The target is a TfoX/Sxy family protein from the Terrabacteria group.

Target sequence: MAYDELLAKRVQKTLAACGLEFIERKMFGGIAFMLNGNMCCGIIQDELVLRVGRETAREMIQDDHIRTMDFTGRPMHGFVMVEAEALMNNNSLFEWLEPAISFASSLPPK

Starting binder, a minibinder of 85 residues: GKPLRLKAIRAFKAVAALIKSGDKSKATKAAINKNKIAFVKTLKKMDLKSTKKLLAYLAKNYGGSKDPLIQRMAWLVVAKVPADN

Here is the predicted structure of the unmutated complex.
Amino acid sequence: MAYDELLAKRVQKTLAACGLEFIERKMFGGIAFMLNGNMCCGIIQDELVLRVGRETAREMIQDDHIRTMDFTGRPMHGFVMVEAEALMNNNSLFEWLEPAISFASSLPPK
Amino acid sequence: GKPLRLKAIRAFKAVAALIKSGDKSKATKAAINKNKIAFVKTLKKMDLKSTKKLLAYLAKNYGGSKDPLIQRMAWLVVAKVPADN
Repeated sequence: MAYDELLAKRVQKTLAACGLEFIERKMFGGIAFMLNGNMCCGIIQDELVLRVGRETAREMIQDDHIRTMDFTGRPMHGFVMVEAEALMNNNSLFEWLEPAISFASSLPPK
Repeated sequence: GKPLRLKAIRAFKAVAALIKSGDKSKATKAAINKNKIAFVKTLKKMDLKSTKKLLAYLAKNYGGSKDPLIQRMAWLVVAKVPADN
């Protein structure tokens, strides 16, 4: 396994507490959480992957612990990765997931 | 289609080979960066059919990789392919 399983259980519990139905996709040693066919969030090793949209991603990457997934420094696809250190701060996991849940809820089903 | 998928595969393989070499020189780091950017740019141009074929190739050949960069690059492809359910 190449993802933090305790973090994955926290994500599952948080999504379920929100009343969300999701599909798990395990690939390349990570786990993705799909809402209505669209990736909402995921975990690669100890980092949280979030799909928040370009506008929100641009704001979020100003935090040194948050970076674009696509290597460009500009979040052209709206994905960010959050380092494990940032996940240890005072924010609840829901506060991290909320922008991704909101964005996924705005997308048409696939 | 097939030309873009092959271009993406070549870029991905180049990154994987450079990582496997263990060489940490400035030139190797620059080559890794060049190829991962080429991969991302190529992936942005690919249609869904070609992207699914790329995902299948990567799953077969790199599905067991524990390298964070290889995982992250493959996940850009995962993100583009809807759940099949």

Both the structures and the outcomes described here are computed predictions; none of them was measured in an assay.

The first round makes four mutations together: D67R in the loop before helix 4, and R72Q, A74L and A79E on helix 4. In the starting design, D67 has no steady contact. R72 hydrogen-bonds to the backbone of the target's T68 and M69 and packs against M69, F71 and M81, though it lies near the like-charged R67. A74 rests on F28, and A79 on the target's F79. The combination is predicted to be strongly deleterious, and the starting design remains the parent sequence. The model finds no dependable placement for the mutant, so there are no new contacts to read, and the loss can't be assigned to any one of the four.

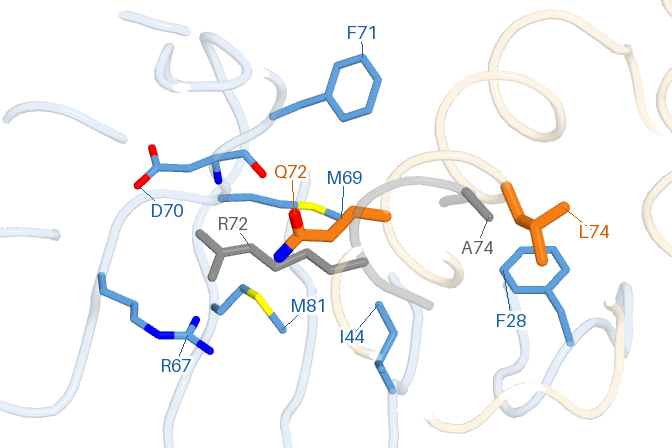
R72Q and A74L, old side chains gray and new ones orange, near target residues (blue) including F28, M69 and F71. These views use one predicted model apiece and draw its polar contacts as dashes; some don't hold up in repeat predictions, and the text doesn't count them.

The next round tests V78M, also on helix 4. V78 packs against the target's M27, F28 and M39. The mutation is predicted to be beneficial, so M78 joins the parent sequence. M78 keeps M27 and F28, adds R25 and A32, and its backbone hydrogen-bonds to R25. Elsewhere, the binder's V40, L43 and K44 gain contacts with the target's M76 and H77, while Q71 loses its hydrogen bonds to F28 and Q45. A likely reason is that the longer apolar side chain covers more of this largely apolar patch.

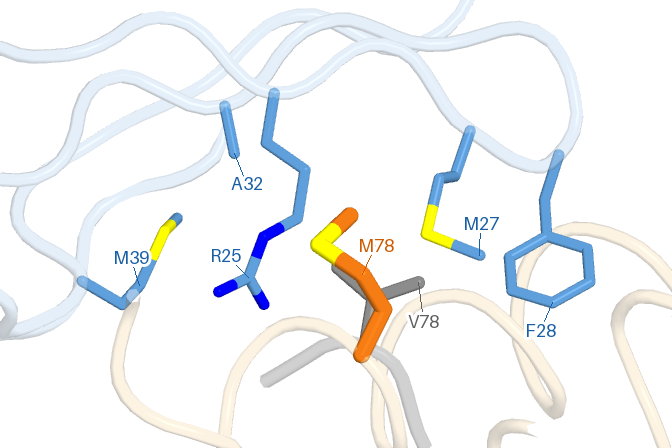
V78M beside the target's R25, M27, F28, A32 and M39.

A79L enlarges a small residue one position along. In the parent sequence, A79 touches the target's M39 and F79. The mutant scores below the parent sequence and is set aside. L79 actually reaches more of the target, adding M69 and M76, and the binder's W75 gains contacts too. Against that, V40 loses its contacts with D70, M76 and H77. The local contacts alone would not have foretold the drop.

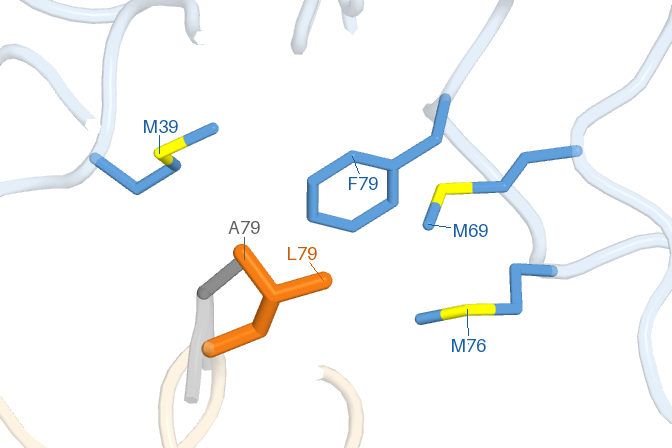
A79L beside the target's M39, M69, M76 and F79.

Four helix 4 mutations arrive together in the following round: R72L, A74S, L76F and M78R. R72 still holds the backbone of T68 and packs on M69, F71 and M81; A74 rests on F28; L76 touches the target's H77 and F79; M78 covers R25, M27, F28 and A32. The set scores far below the parent sequence, which stands unchanged. Again no reliable pose emerges. M78R may contribute, since it would bring a positive charge towards the target's R25, but the round can't separate it from its companions.

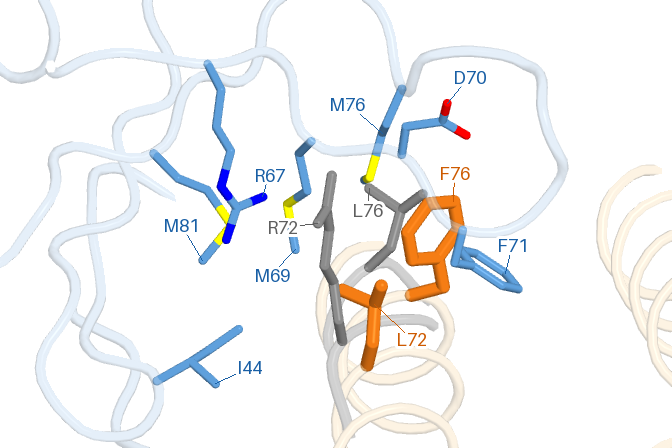
R72L and L76F, with target residues including R67, M69, F71 and M76.

A74L now appears by itself. A74 sits on helix 4 against the target's F28. Alone, the mutation is predicted to be strongly deleterious, and alanine stays. L74 still packs on F28, and the binder's W75 even gains M27 and I31, but V40, L43 and K44 lose their contacts with M76 and H77. Those losses accompany the result without clearly accounting for its size.

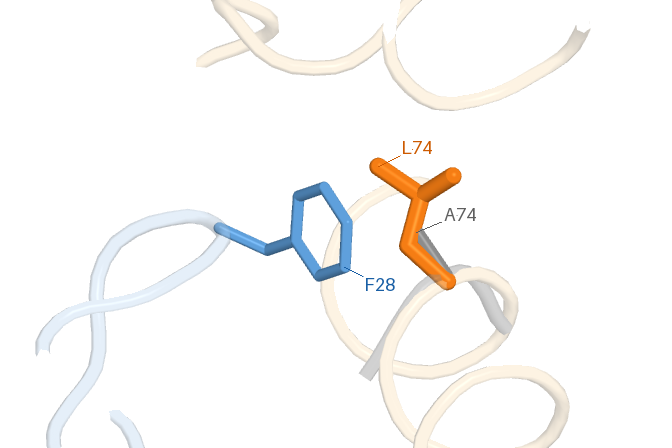
A74L against the target's F28.

Position 79 returns with A79R, which puts a long, charged side chain where alanine touches the target's M39 and F79. This mutant falls far below the parent sequence and is dropped. The model offers no trustworthy pose for it. The likely difficulty is placing a positive charge beside two apolar side chains.

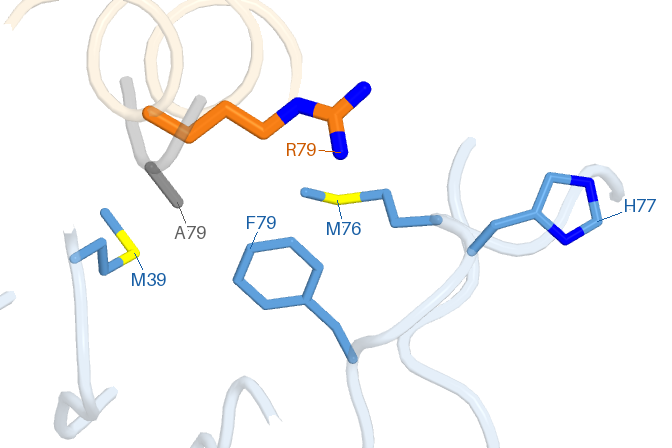
A79R near the target's M39, M76, H77 and F79.

L76M exchanges one apolar side chain for another of similar size. L76, on helix 4, packs against the target's H77 and F79. The change is predicted to be deleterious, and leucine is kept. M76 of the binder turns up against M69, D70 and F71 instead. Q71 regains its hydrogen bonds to F28 and Q45, while V40 and L43 lose H77. With gains and losses this mixed, the contacts don't explain the result.

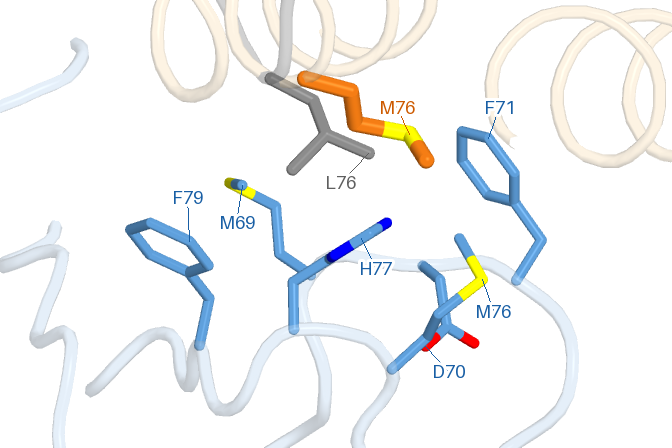
L76M among the target's M69, D70, F71, M76, H77 and F79.

P82E changes a residue near the end of helix 4. P82 packs on the target's K110, and its backbone hydrogen-bonds to R25. The mutant scores above the parent sequence, and E82 is carried forward. Its side chain forms salt bridges with R51 and K110, hydrogen-bonds to the backbone of M39, and packs on N38, M39, R51 and F79. The binder's K44 also gains a salt bridge with D70, though V40 and L43 lose contacts with M76 and H77. The probable benefit is a negative charge set between two positive ones.

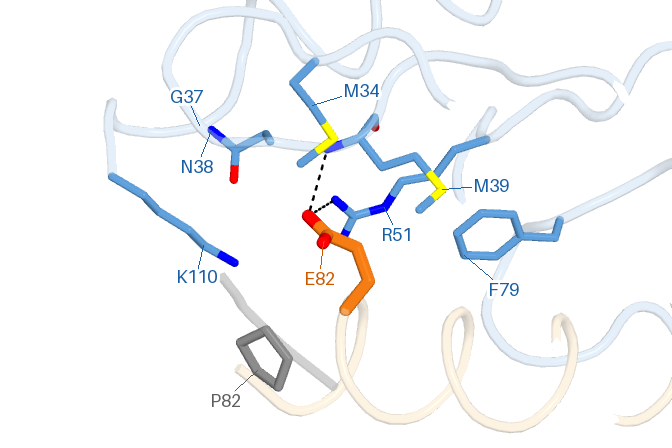
P82E near target residues including M39, R51, F79 and K110, with the old binder laid onto the new pose.

Another set of four follows: P68N, Q71F, L76K and M78F, all on helix 4. P68 packs on the target's Q45. Q71 hydrogen-bonds to Q45 and to the backbone of A2, F28 and G29. L76 packs on M69, D70, F71 and M76, and M78 on M27 and F28. Together they are predicted to be strongly deleterious, so the parent sequence is unchanged. No credible pose is found, and the round can't show which mutation does the damage.

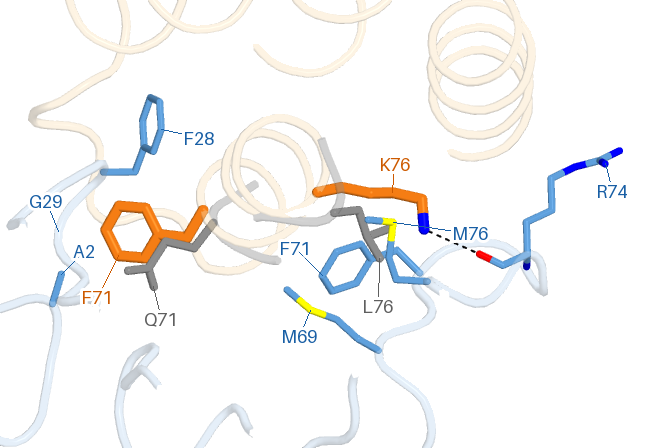
Q71F and L76K, with target residues including F28, G29, M69 and F71.

The next combination spreads wider: A11H on helix 1, K36Y on helix 2, and M78V and A79L on helix 4. A11 has no steady contact, K36 packs on the target's F71, M78 on M27 and F28, and A79 on F79. The set is predicted to be beneficial, and all four enter the parent sequence. H11 still touches nothing steadily, Y36 stays on F71, and V78 keeps M27 and F28. L79 now packs on M39, V49, M69 and F79. That added apolar contact may help, but A79L scored poorly alone in an earlier parent sequence, so the gain belongs to the combination.

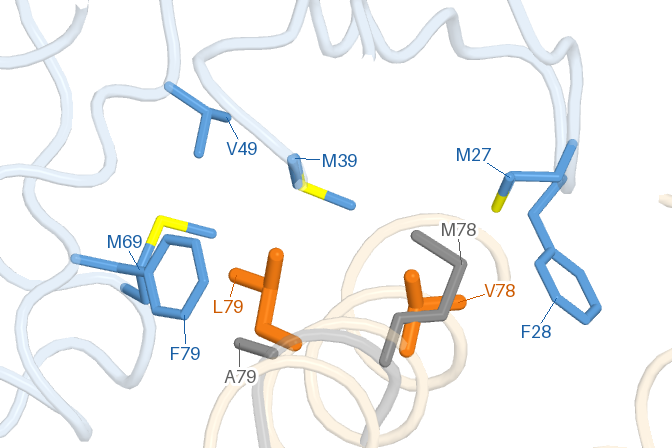
A79L and M78V beside the target's M27, F28, M39, V49, M69 and F79.

V78I adds a little apolar bulk at a position packed on the target's M27 and F28. It is predicted to be neutral, and valine is retained. I78 touches the same two residues, and no other contact changes. Its similar size and character probably explain the indifference.

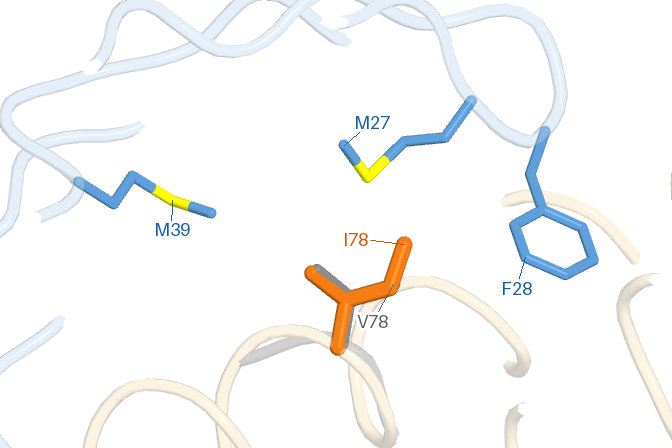
V78I beside the target's M27, F28 and M39.

Q71N shortens a side chain but keeps its amide. Q71 packs on the target's F28 and hydrogen-bonds to Q45 and to the backbone of M1. The mutant scores about level with the parent sequence and is not adopted. N71 keeps F28 but loses both hydrogen bonds, which suggests that those bonds count for little in this prediction.

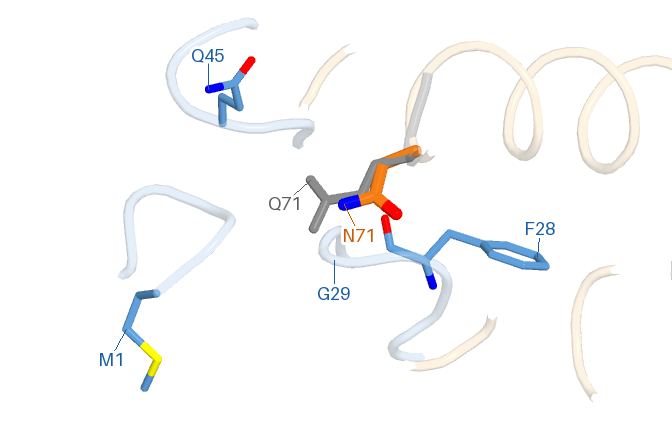
Q71N near the target's M1, F28, G29 and Q45.

On helix 3, L58R replaces a leucine that packs on the target's F28. Arginine here is predicted to be deleterious, and leucine stays. R58 still lies against F28, and the binder's A59 and Y62 gain contacts with that same residue, but Q71 loses both F28 and its hydrogen bond to M1. Charge in place of an apolar side chain is a plausible cost.

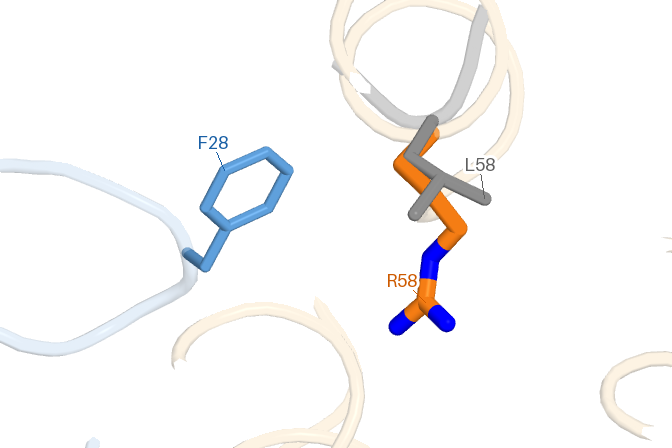
L58R against the target's F28.

A74I revisits the alanine that rests on the target's F28. The result is predicted to be neutral, and the parent sequence keeps A74. I74 packs on F28 as alanine did; the binder's L43 and A59 gain contacts, while L58 and L79 each lose one. Isoleucine is about as large as the leucine that did badly here in an earlier parent sequence, so size alone doesn't explain the difference.

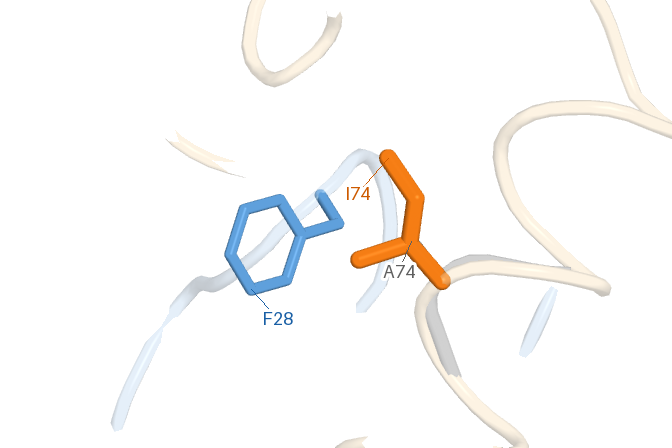
A74I against the target's F28.

Q71F removes the amide altogether. Q71 again starts with F28, Q45 and the backbone of M1. This mutant scores below the parent sequence and is rejected. F71 of the binder packs on F28 and G29 but makes no hydrogen bond. Asparagine lost the same bonds without penalty, so the likelier problem is an apolar ring where a polar side chain is preferred.

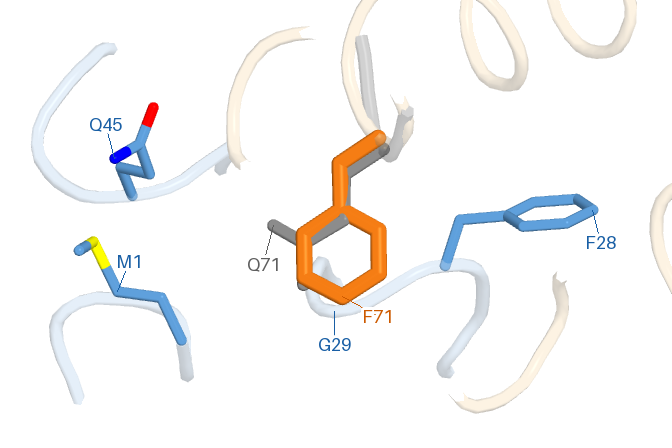
Q71F near the target's M1, F28, G29 and Q45.

Four more mutations come as a group: Y36H on helix 2, and R72E, W75Y and E82W on helix 4. Y36 packs on the target's F71, and R72 forms a salt bridge with E47. W75 packs on M27, G30, I31, A32, M39 and I44 and hydrogen-bonds to the backbone of M27. E82 bridges to R51, hydrogen-bonds to the backbone of M39, and packs on M39 and F79. The group is predicted to be strongly deleterious, and none is kept. The binder shifts to a different pose: H36 and E72 have no steady contact, Y75 keeps only I44, and W82 takes over much of W75's old ground. Losing the R72 and E82 salt bridges may contribute, but the four effects can't be separated.

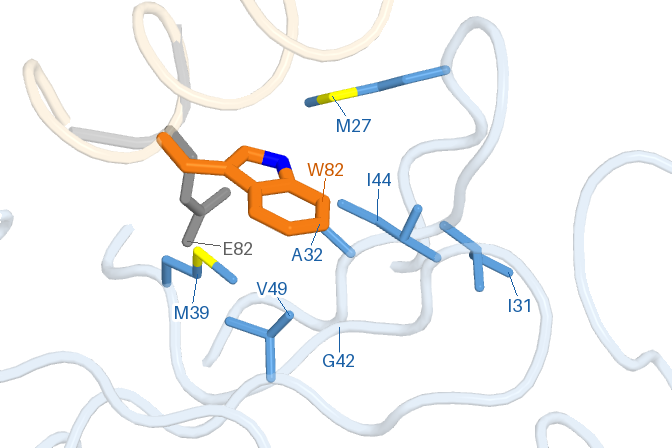
E82W near target residues including M27, A32, M39 and I44, with the old binder laid onto the new pose.

K44R, on helix 2, swaps one positive side chain for another. K44 forms a salt bridge with the target's D70. The swap is predicted to be neutral, and lysine remains. R44 keeps the bridge, though it comes near the like-charged R74, and Q71 loses its hydrogen bond to M1. The preserved charge is the likely reason that little changes.

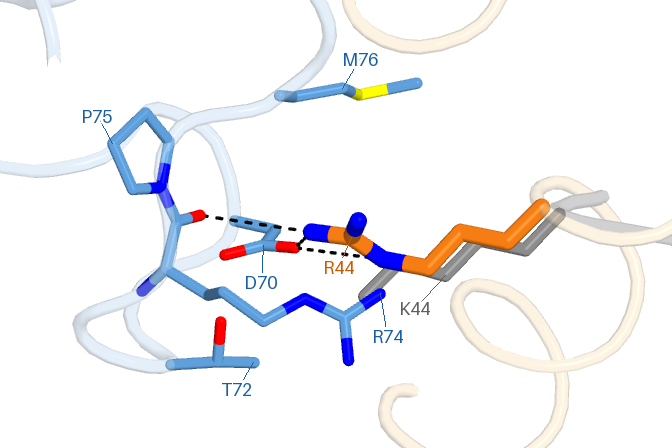
K44R near the target's D70, T72, R74, P75 and M76.

L55F places an aromatic ring on helix 3, where L55 packs on the target's F28. The mutant ranks about even with the parent sequence, which is left as it was. F55 also packs on F28, and the only other change is that Q71 again loses its hydrogen bond to M1. Either apolar side chain seems to suit this contact.

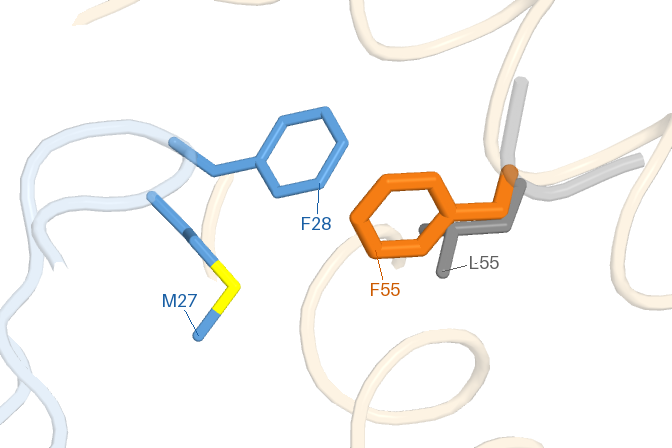
L55F beside the target's M27 and F28.

The overall best is therefore the parent sequence that entered this round. It differs from the starting design by A11H, K36Y, A79L and P82E, and is predicted to score far above it.

Final binder: GKPLRLKAIRHFKAVAALIKSGDKSKATKAAINKNYIAFVKTLKKMDLKSTKKLLAYLAKNYGGSKDPLIQRMAWLVVLKVEADN

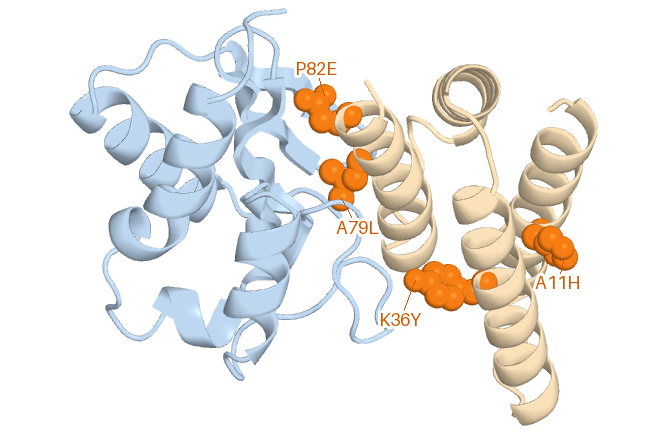
The whole final complex, target pale blue and binder pale orange, with the side chains that differ from the start as orange spheres.

What this target wants, according to the predictions, is a largely apolar helix 4 with charges placed at a few points around it. At the center, W75 covers M27, G30, I31, A32, M39 and I44; its only replacement, tyrosine, failed in company, so its importance is likely but not isolated. Position 78 favors an apolar side chain against M27 and F28, with valine, isoleucine and methionine all workable. Position 76 favors leucine over methionine. Position 74 is safest as alanine: isoleucine was tolerated, leucine was not. Position 79 accepts leucine in the final setting, though not in an earlier one, and arginine is best avoided there.

On helix 3, positions 55 and 58 meet F28 and call for apolar side chains; arginine at 58 is disfavored. Position 71 favors a polar amide over phenylalanine. Charge works where the target offers its opposite: glutamate at 82 for R51, and lysine or arginine at 44 for D70. R72 pairs with E47, but every replacement there came alongside others, so its own worth is unsettled, as is that of Y36 on F71. The predictions favor building on these contacts while avoiding charge against the apolar patch, and testing changes singly where combinations leave the cause unclear.